# Nanobody design against a Streptomyces receiver domain protein

The target is a cyclic-phosphate processing receiver domain-containing protein from Streptomyces.

Target sequence, possibly a single domain: MAGLYIDDLRNPQQPLDIARNSQEAINYVKQNGCPSYISFDHDLGGDDTAMNFVKWLVEYDMDQNGTVIPENFDFNVHSAN

Starting nanobody, numbered sequentially along the chain: EVQLVESGGGLVQTGGSLRLSCTASGSISNFLLMGWYRQVPGTQYELVAGIFRRGRTLYEDSVKGRFTISRDNAKNTLYLQMNSLKPEDTGMYYCAGFSSSSGRRSWGQGTQVTVSS

The two are predicted to dock like this:
């Protein structure tokens, strides 16, 4: 269980934790730390996008003196067909 | 401590194009995310385009289809091709890189883009 799947509609085919929007993903990171893998939907619904989450994550990591994002961090952007 | 230097800004008419370059003093292959930020005076920095280490790109909606981010790891250079420029694209553009190993965001000094109507 080393990853977070961020998607407003779909479920992952792998055993990943799930967030349905940027705020849920933010809460997840604040409570559990940043996982070593994140897969996010390019479009999270409405004006909520993967870019908005990435902006937040980078700023949060800097606010915490670089202790949030792990050294082996990797990510994927998945899309609907 | 990688140093980033932006170039390519200038004055351009509405509808014009500019290509920004960001040359690094060391390897950029270790950055998890590199991007271009812009700041209009009196506002916060806005990440307008990003490129992840594995090549995936992300854009703000206002620049999608007009701006293209790319990088050349062999030359330690990040690019932003800006087409169909609008007056609202005017601002100071900064190259930034994020590396988890240092825990710090590296910034350039910025390059001014001015789009006249």

All structures and binding effects described here are predicted by computation, and none has been measured.

1. The starting design is the first parent, and this variant adds Leu58Thr in CDR2 and Arg105Leu in CDR3. The parent cannot be placed reliably on the target, so neither old residue has known contacts. Predicted binding is about the same, and neither mutation is kept. The variant's placement is also uncertain.

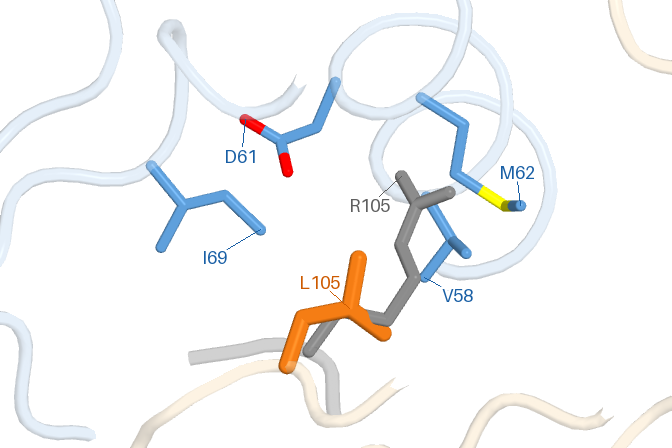
Arg105Leu near target Val58, Asp61, Met62 and Ile69, with the parent overlaid on the variant's pose (old side chain gray, new one orange, target residues blue). The close-ups each come from a single predicted structure, whose polar contacts are dashed; the description keeps to bonds found in a majority of the models.

2. Arg105Leu is made alone, still with no known partner for the arginine. Computed binding goes down, and the parent stays. No dependable structure explains this, though the comparison with variant 1 hints that Leu58Thr offsets the loss there.

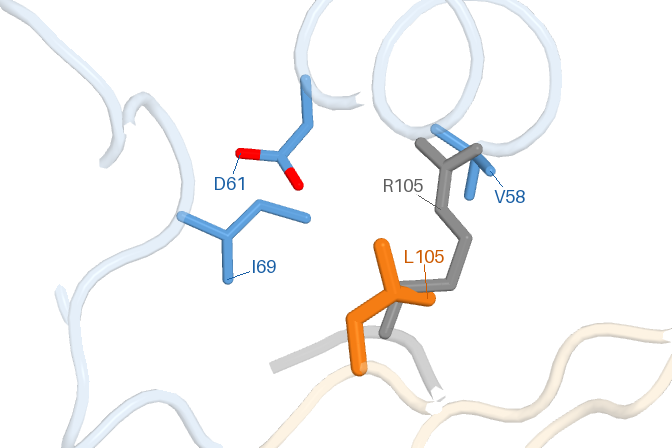
Arg105Leu near target Val58, Asp61 and Ile69, with the parent overlaid on the variant's pose.

3. Leu33Lys in CDR1 and Leu58Asn replace two leucines, whose contacts are unknown, with polar residues. The predicted effect is negative, and both are dropped. Lost hydrophobic surface may be responsible, but the pose remains uncertain and the two effects cannot be separated.

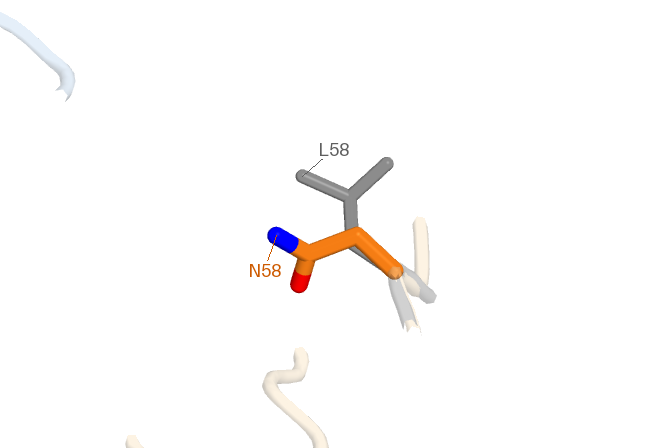
Leu58Asn with the parent overlaid on the variant's pose and no target residue close enough to draw.

4. Phe52Ile exchanges a CDR2 aromatic ring, with no assigned contacts, for a smaller branched side chain. The variant is inferior by the score and is set aside. The ring may matter, although there is no trustworthy pose to show how.

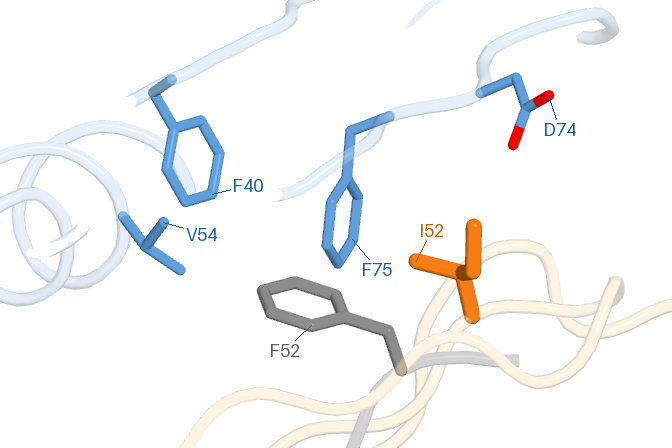
Phe52Ile with target Phe40, Val54, Asp74 and Phe75.

5. Leu32Ile moves the branch point of a CDR1 side chain whose contacts are likewise unknown. Predicted binding is stronger, and this variant becomes the parent. The complex is now modelled with confidence, with binder Ile32 resting against target Ile69. Branching nearer the backbone may steady the loop or fit this hydrophobic spot better.

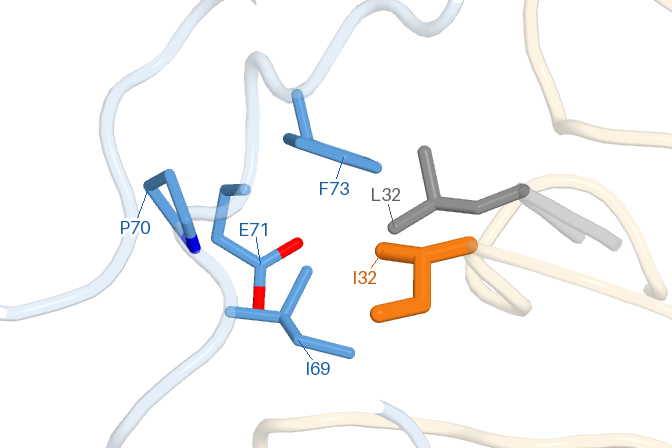
Leu32Ile with target Ile69, Pro70, Glu71 and Phe73.

6. Arg105Ser shortens a residue that, in the new parent, forms a salt bridge with target Glu59 and lies against Met62. Computed binding goes down, so arginine stays. The variant has no reliable placement, probably because serine offers neither the charge for the glutamate nor the reach for the methionine.

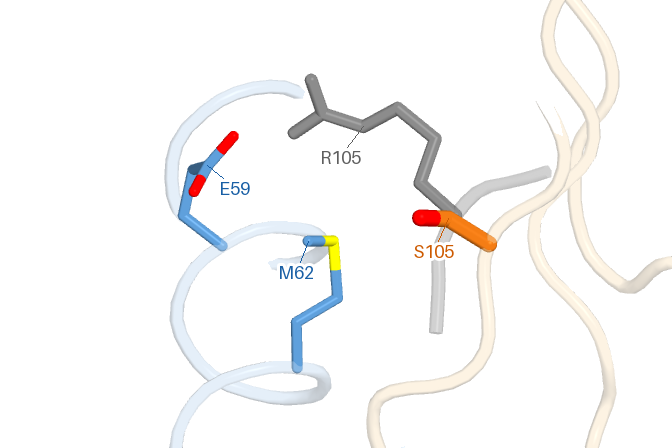
Arg105Ser overlaid on the parent's pose, with target Glu59 and Met62.

7. Arg53Leu in CDR2 is combined with Arg105Leu. Binder Arg53 hydrogen-bonds to the backbone of target Glu71, while Arg105 meets target Glu59 and Met62. Predicted binding is far weaker, and the pair is discarded. The pose becomes uncertain. Leucine side chains can make neither polar interaction, a likely cause, although each mutation's share is unknown.

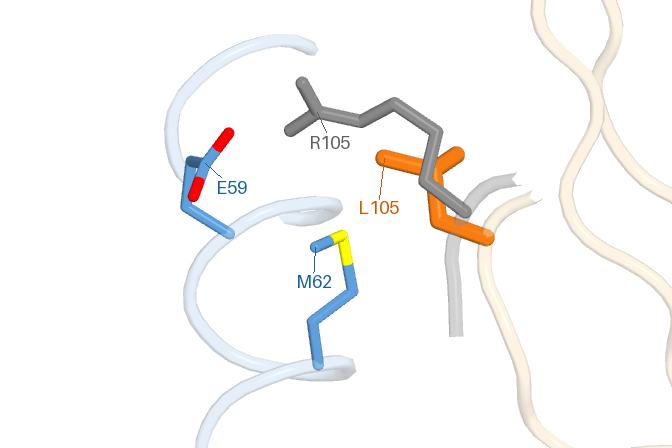
Arg105Leu overlaid on the parent's pose, with target Glu59 and Met62.

8. Phe98Tyr adds a hydroxyl to a CDR3 ring that sits against target Val58. The predicted effect is positive, and the mutation is carried forward. Tyr98 keeps that contact, reaches target Asp61 and Met62, and hydrogen-bonds to Asp61. Binder Ser100 gains contact with target Gly66 and a hydrogen bond to the Ile69 backbone, while binder Glu60 leaves target Met51. The hydroxyl plausibly adds a polar anchor without sacrificing ring packing.

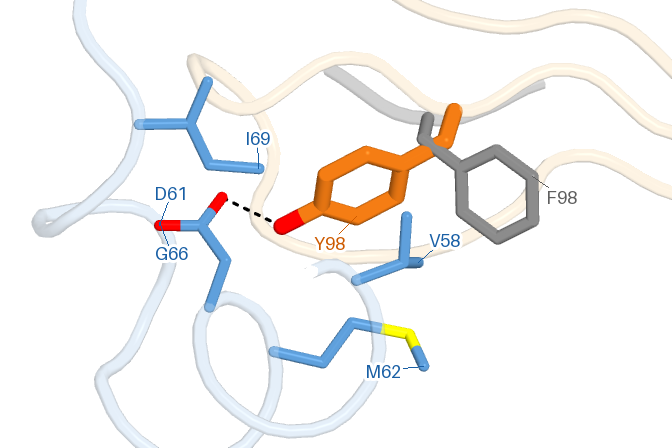
Phe98Tyr with target Val58, Asp61, Met62, Gly66 and Ile69.

9. Tyr98Asn puts a small amide in place of the ring that spans target Val58, Asp61 and Met62. Computed binding goes down sharply, and tyrosine is retained. No clear pose emerges. Asparagine can form hydrogen bonds, but is probably too short to cover this stretch of helix.

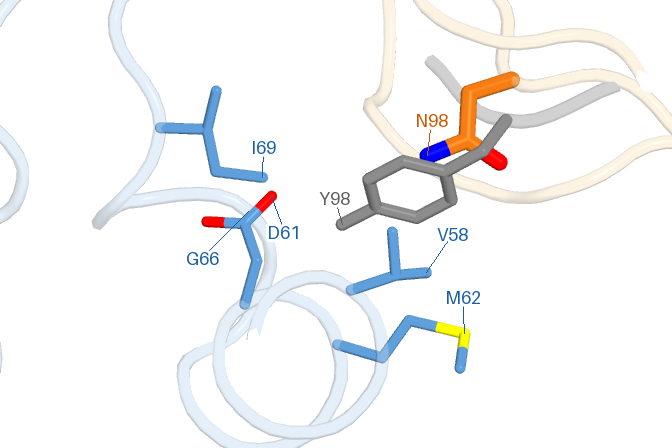
Tyr98Asn overlaid on the parent's pose, with target Val58, Asp61, Met62, Gly66 and Ile69.

10. Leu33Tyr enlarges a residue that only grazes target Val54 and Val58. By the score the variant is far inferior, leaving the parent unchanged. Its placement is unreliable. Although the leucine makes little contact, its site may have no room for a bulky ring with a polar tip.

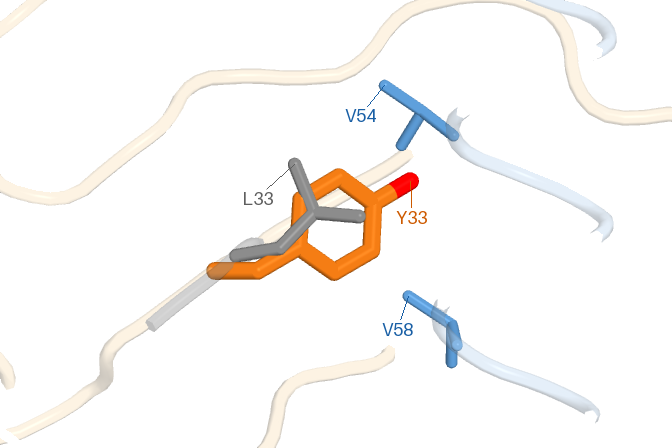
Leu33Tyr overlaid on the parent's pose, with target Val54 and Val58.

11. Arg56His changes a CDR2 residue that hydrogen-bonds to target Asn76. Predicted binding is essentially unchanged, and the mutation is not adopted. His56 hydrogen-bonds to target Asp74, Asn76 and the Phe75 backbone, and lies against Phe75 and Asn76, while binder Leu47 loses contact with target Lys55. That loss, or the cost of stripping water from polar groups, may cancel the gains.

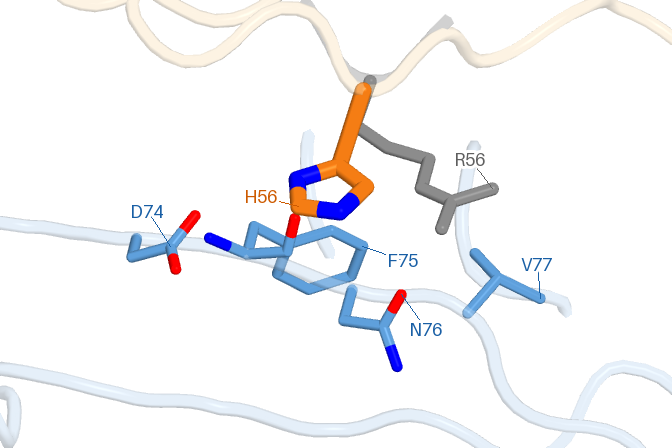
Arg56His with target Asp74, Phe75, Asn76 and Val77.

12. Arg54Glu reverses the charge of a CDR2 residue that lies against target Asp74 and forms a salt bridge with it. The predicted effect is negative, so the parent stands. The binder adopts a different pose, in which Glu54 just brushes target Val77. Repulsion from Asp74 is a likely reason.

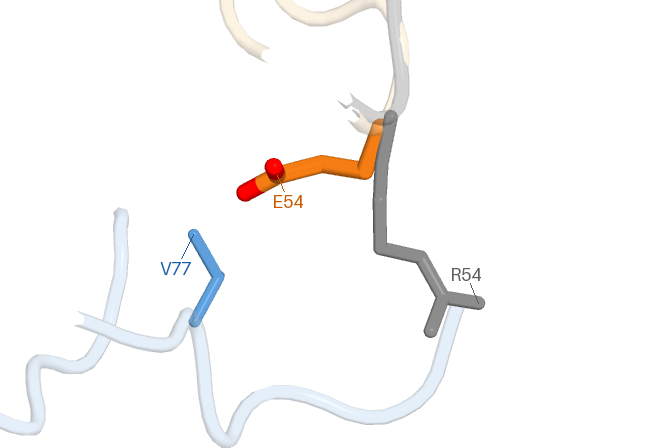
Arg54Glu near target Val77, with the parent overlaid on the variant's pose.

13. Leu33Pro is paired with Arg104Lys in CDR3. Both old residues make only glancing contact, the leucine with target Val54 and Val58 and the arginine with target Met62. Predicted binding is much weaker, and neither is kept. Confidence in the pose is lost. Proline may distort the CDR1 backbone, but the lysine could also contribute.

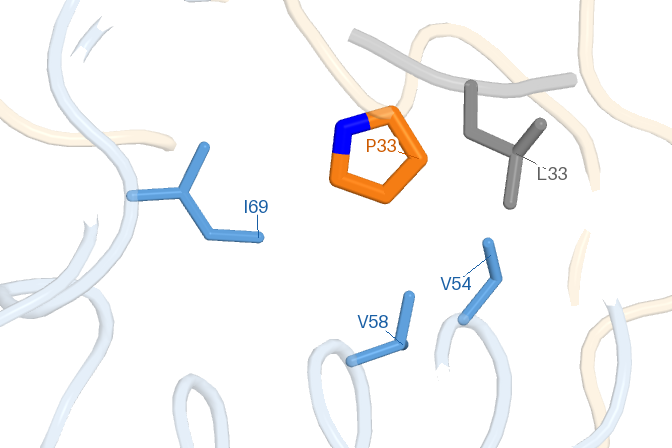
Leu33Pro with target Val54, Val58 and Ile69.

14. Tyr98Lys substitutes a flexible, positively charged chain for the ring contacting target Val58, Asp61 and Met62. The predicted effect is strongly negative, and tyrosine again stays. The variant cannot be positioned with confidence. Lysine could in principle pair with Asp61, so this result and variant 9 suggest that aromatic packing is needed here.

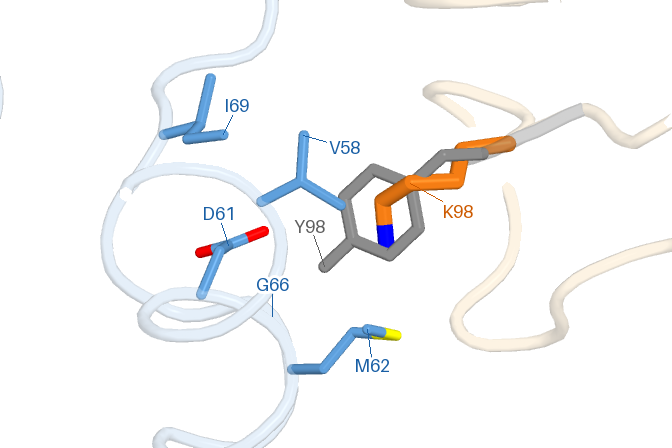
Tyr98Lys overlaid on the parent's pose, with target Val58, Asp61, Met62, Gly66 and Ile69.

15. Phe52Trp and Arg56Gly are made together. The phenylalanine touches target Val54 and Phe75, and the arginine hydrogen-bonds to target Asn76. Computed binding goes up, and both mutations pass into the parent. Trp52 keeps the ring's contacts and adds target Phe73, while Gly56 scarcely reaches Phe75. Binder Arg54 gains contact with target Asn72. Target Lys55 loses its contact with binder Leu47 and its salt bridge with binder Glu60, and binder Leu58 leaves target Phe75. The larger ring may fill the hydrophobic patch better, with glycine perhaps making room, but neither mutation is tested alone.

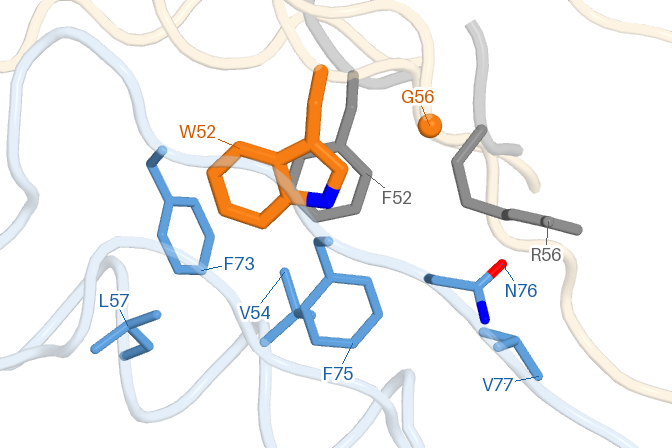
Phe52Trp and Arg56Gly with target Val54, Leu57, Phe73, Phe75, Asn76 and Val77.

16. Leu58Val trims a binder side chain that rests on target Met51 and Val54. The variant is superior by the score and becomes the parent. The valine keeps both contacts and adds target Ala50, and the salt bridge between binder Glu60 and target Lys55 returns. A more compact residue probably lets the binder settle closer to the helix.

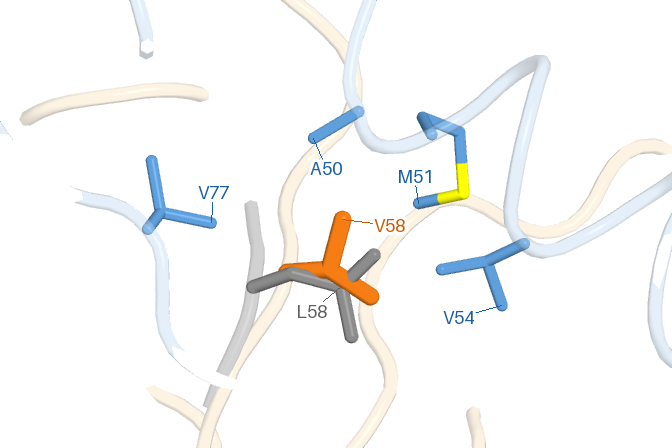
Leu58Val with target Ala50, Met51, Val54 and Val77.

17. Trp52Leu replaces the ring that now touches target Val54, Ile69, Phe73 and Phe75. Predicted binding is far weaker, and tryptophan is retained. Leu52 holds only Phe73 and Phe75, and binder Val58 loses target Val54. Binder Ile32, Leu33 and Ser100 gain contacts with target Ile69, Val54 and Gly66, respectively, but these do not compensate. Together with variant 4, this suggests that the patch needs a broad aromatic surface.

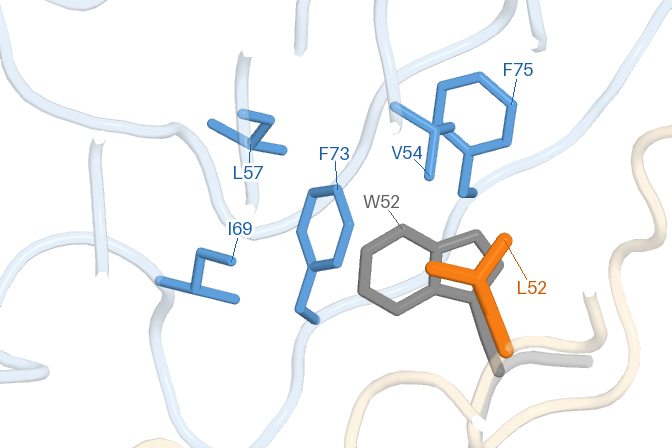
Trp52Leu with target Val54, Leu57, Ile69, Phe73 and Phe75.

The best design overall is variant 16, carrying Leu32Ile, Phe52Trp, Arg56Gly, Leu58Val and Phe98Tyr. Its predicted binding is far stronger than that of the starting design, and its interface is modelled with confidence.

Final sequence: EVQLVESGGGLVQTGGSLRLSCTASGSISNFILMGWYRQVPGTQYELVAGIWRRGGTVYEDSVKGRFTISRDNAKNTLYLQMNSLKPEDTGMYYCAGYSSSSGRRSWGQGTQVTVSS

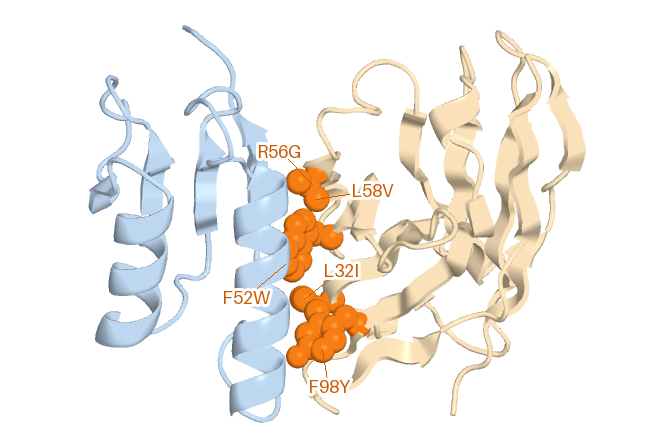
The final complex, with the target pale blue, the binder pale orange and side chains that differ from the start as orange spheres.

Against this target, the predictions favor two aromatic anchors. Binder Trp52 covers the hydrophobic patch of target Val54, Ile69, Phe73 and Phe75, while binder Tyr98 lies on target Val58, Asp61 and Met62, hydrogen-bonding to Asp61 and the Met62 backbone. A compact hydrophobic residue at binder position 58 suits target Ala50, Met51 and Val54, with framework Leu47 also touching Met51. Isoleucine is favored over leucine at binder position 32, although its direct contact does not persist in the final model.

Around this core, the predictions favor complementary charges: binder Arg53 with target Glu71, binder Arg105 with target Glu59, binder Glu60 with target Lys55, and binder Arg54 beside target Asp74. They disfavor non-aromatic residues at binder positions 52 and 98, removal of Arg105, an acidic residue at 54, and tyrosine or possibly other drastic substitutions at 33. Binder position 56 is more tolerant, and extra hydrogen bonds there bring no clear predicted gain.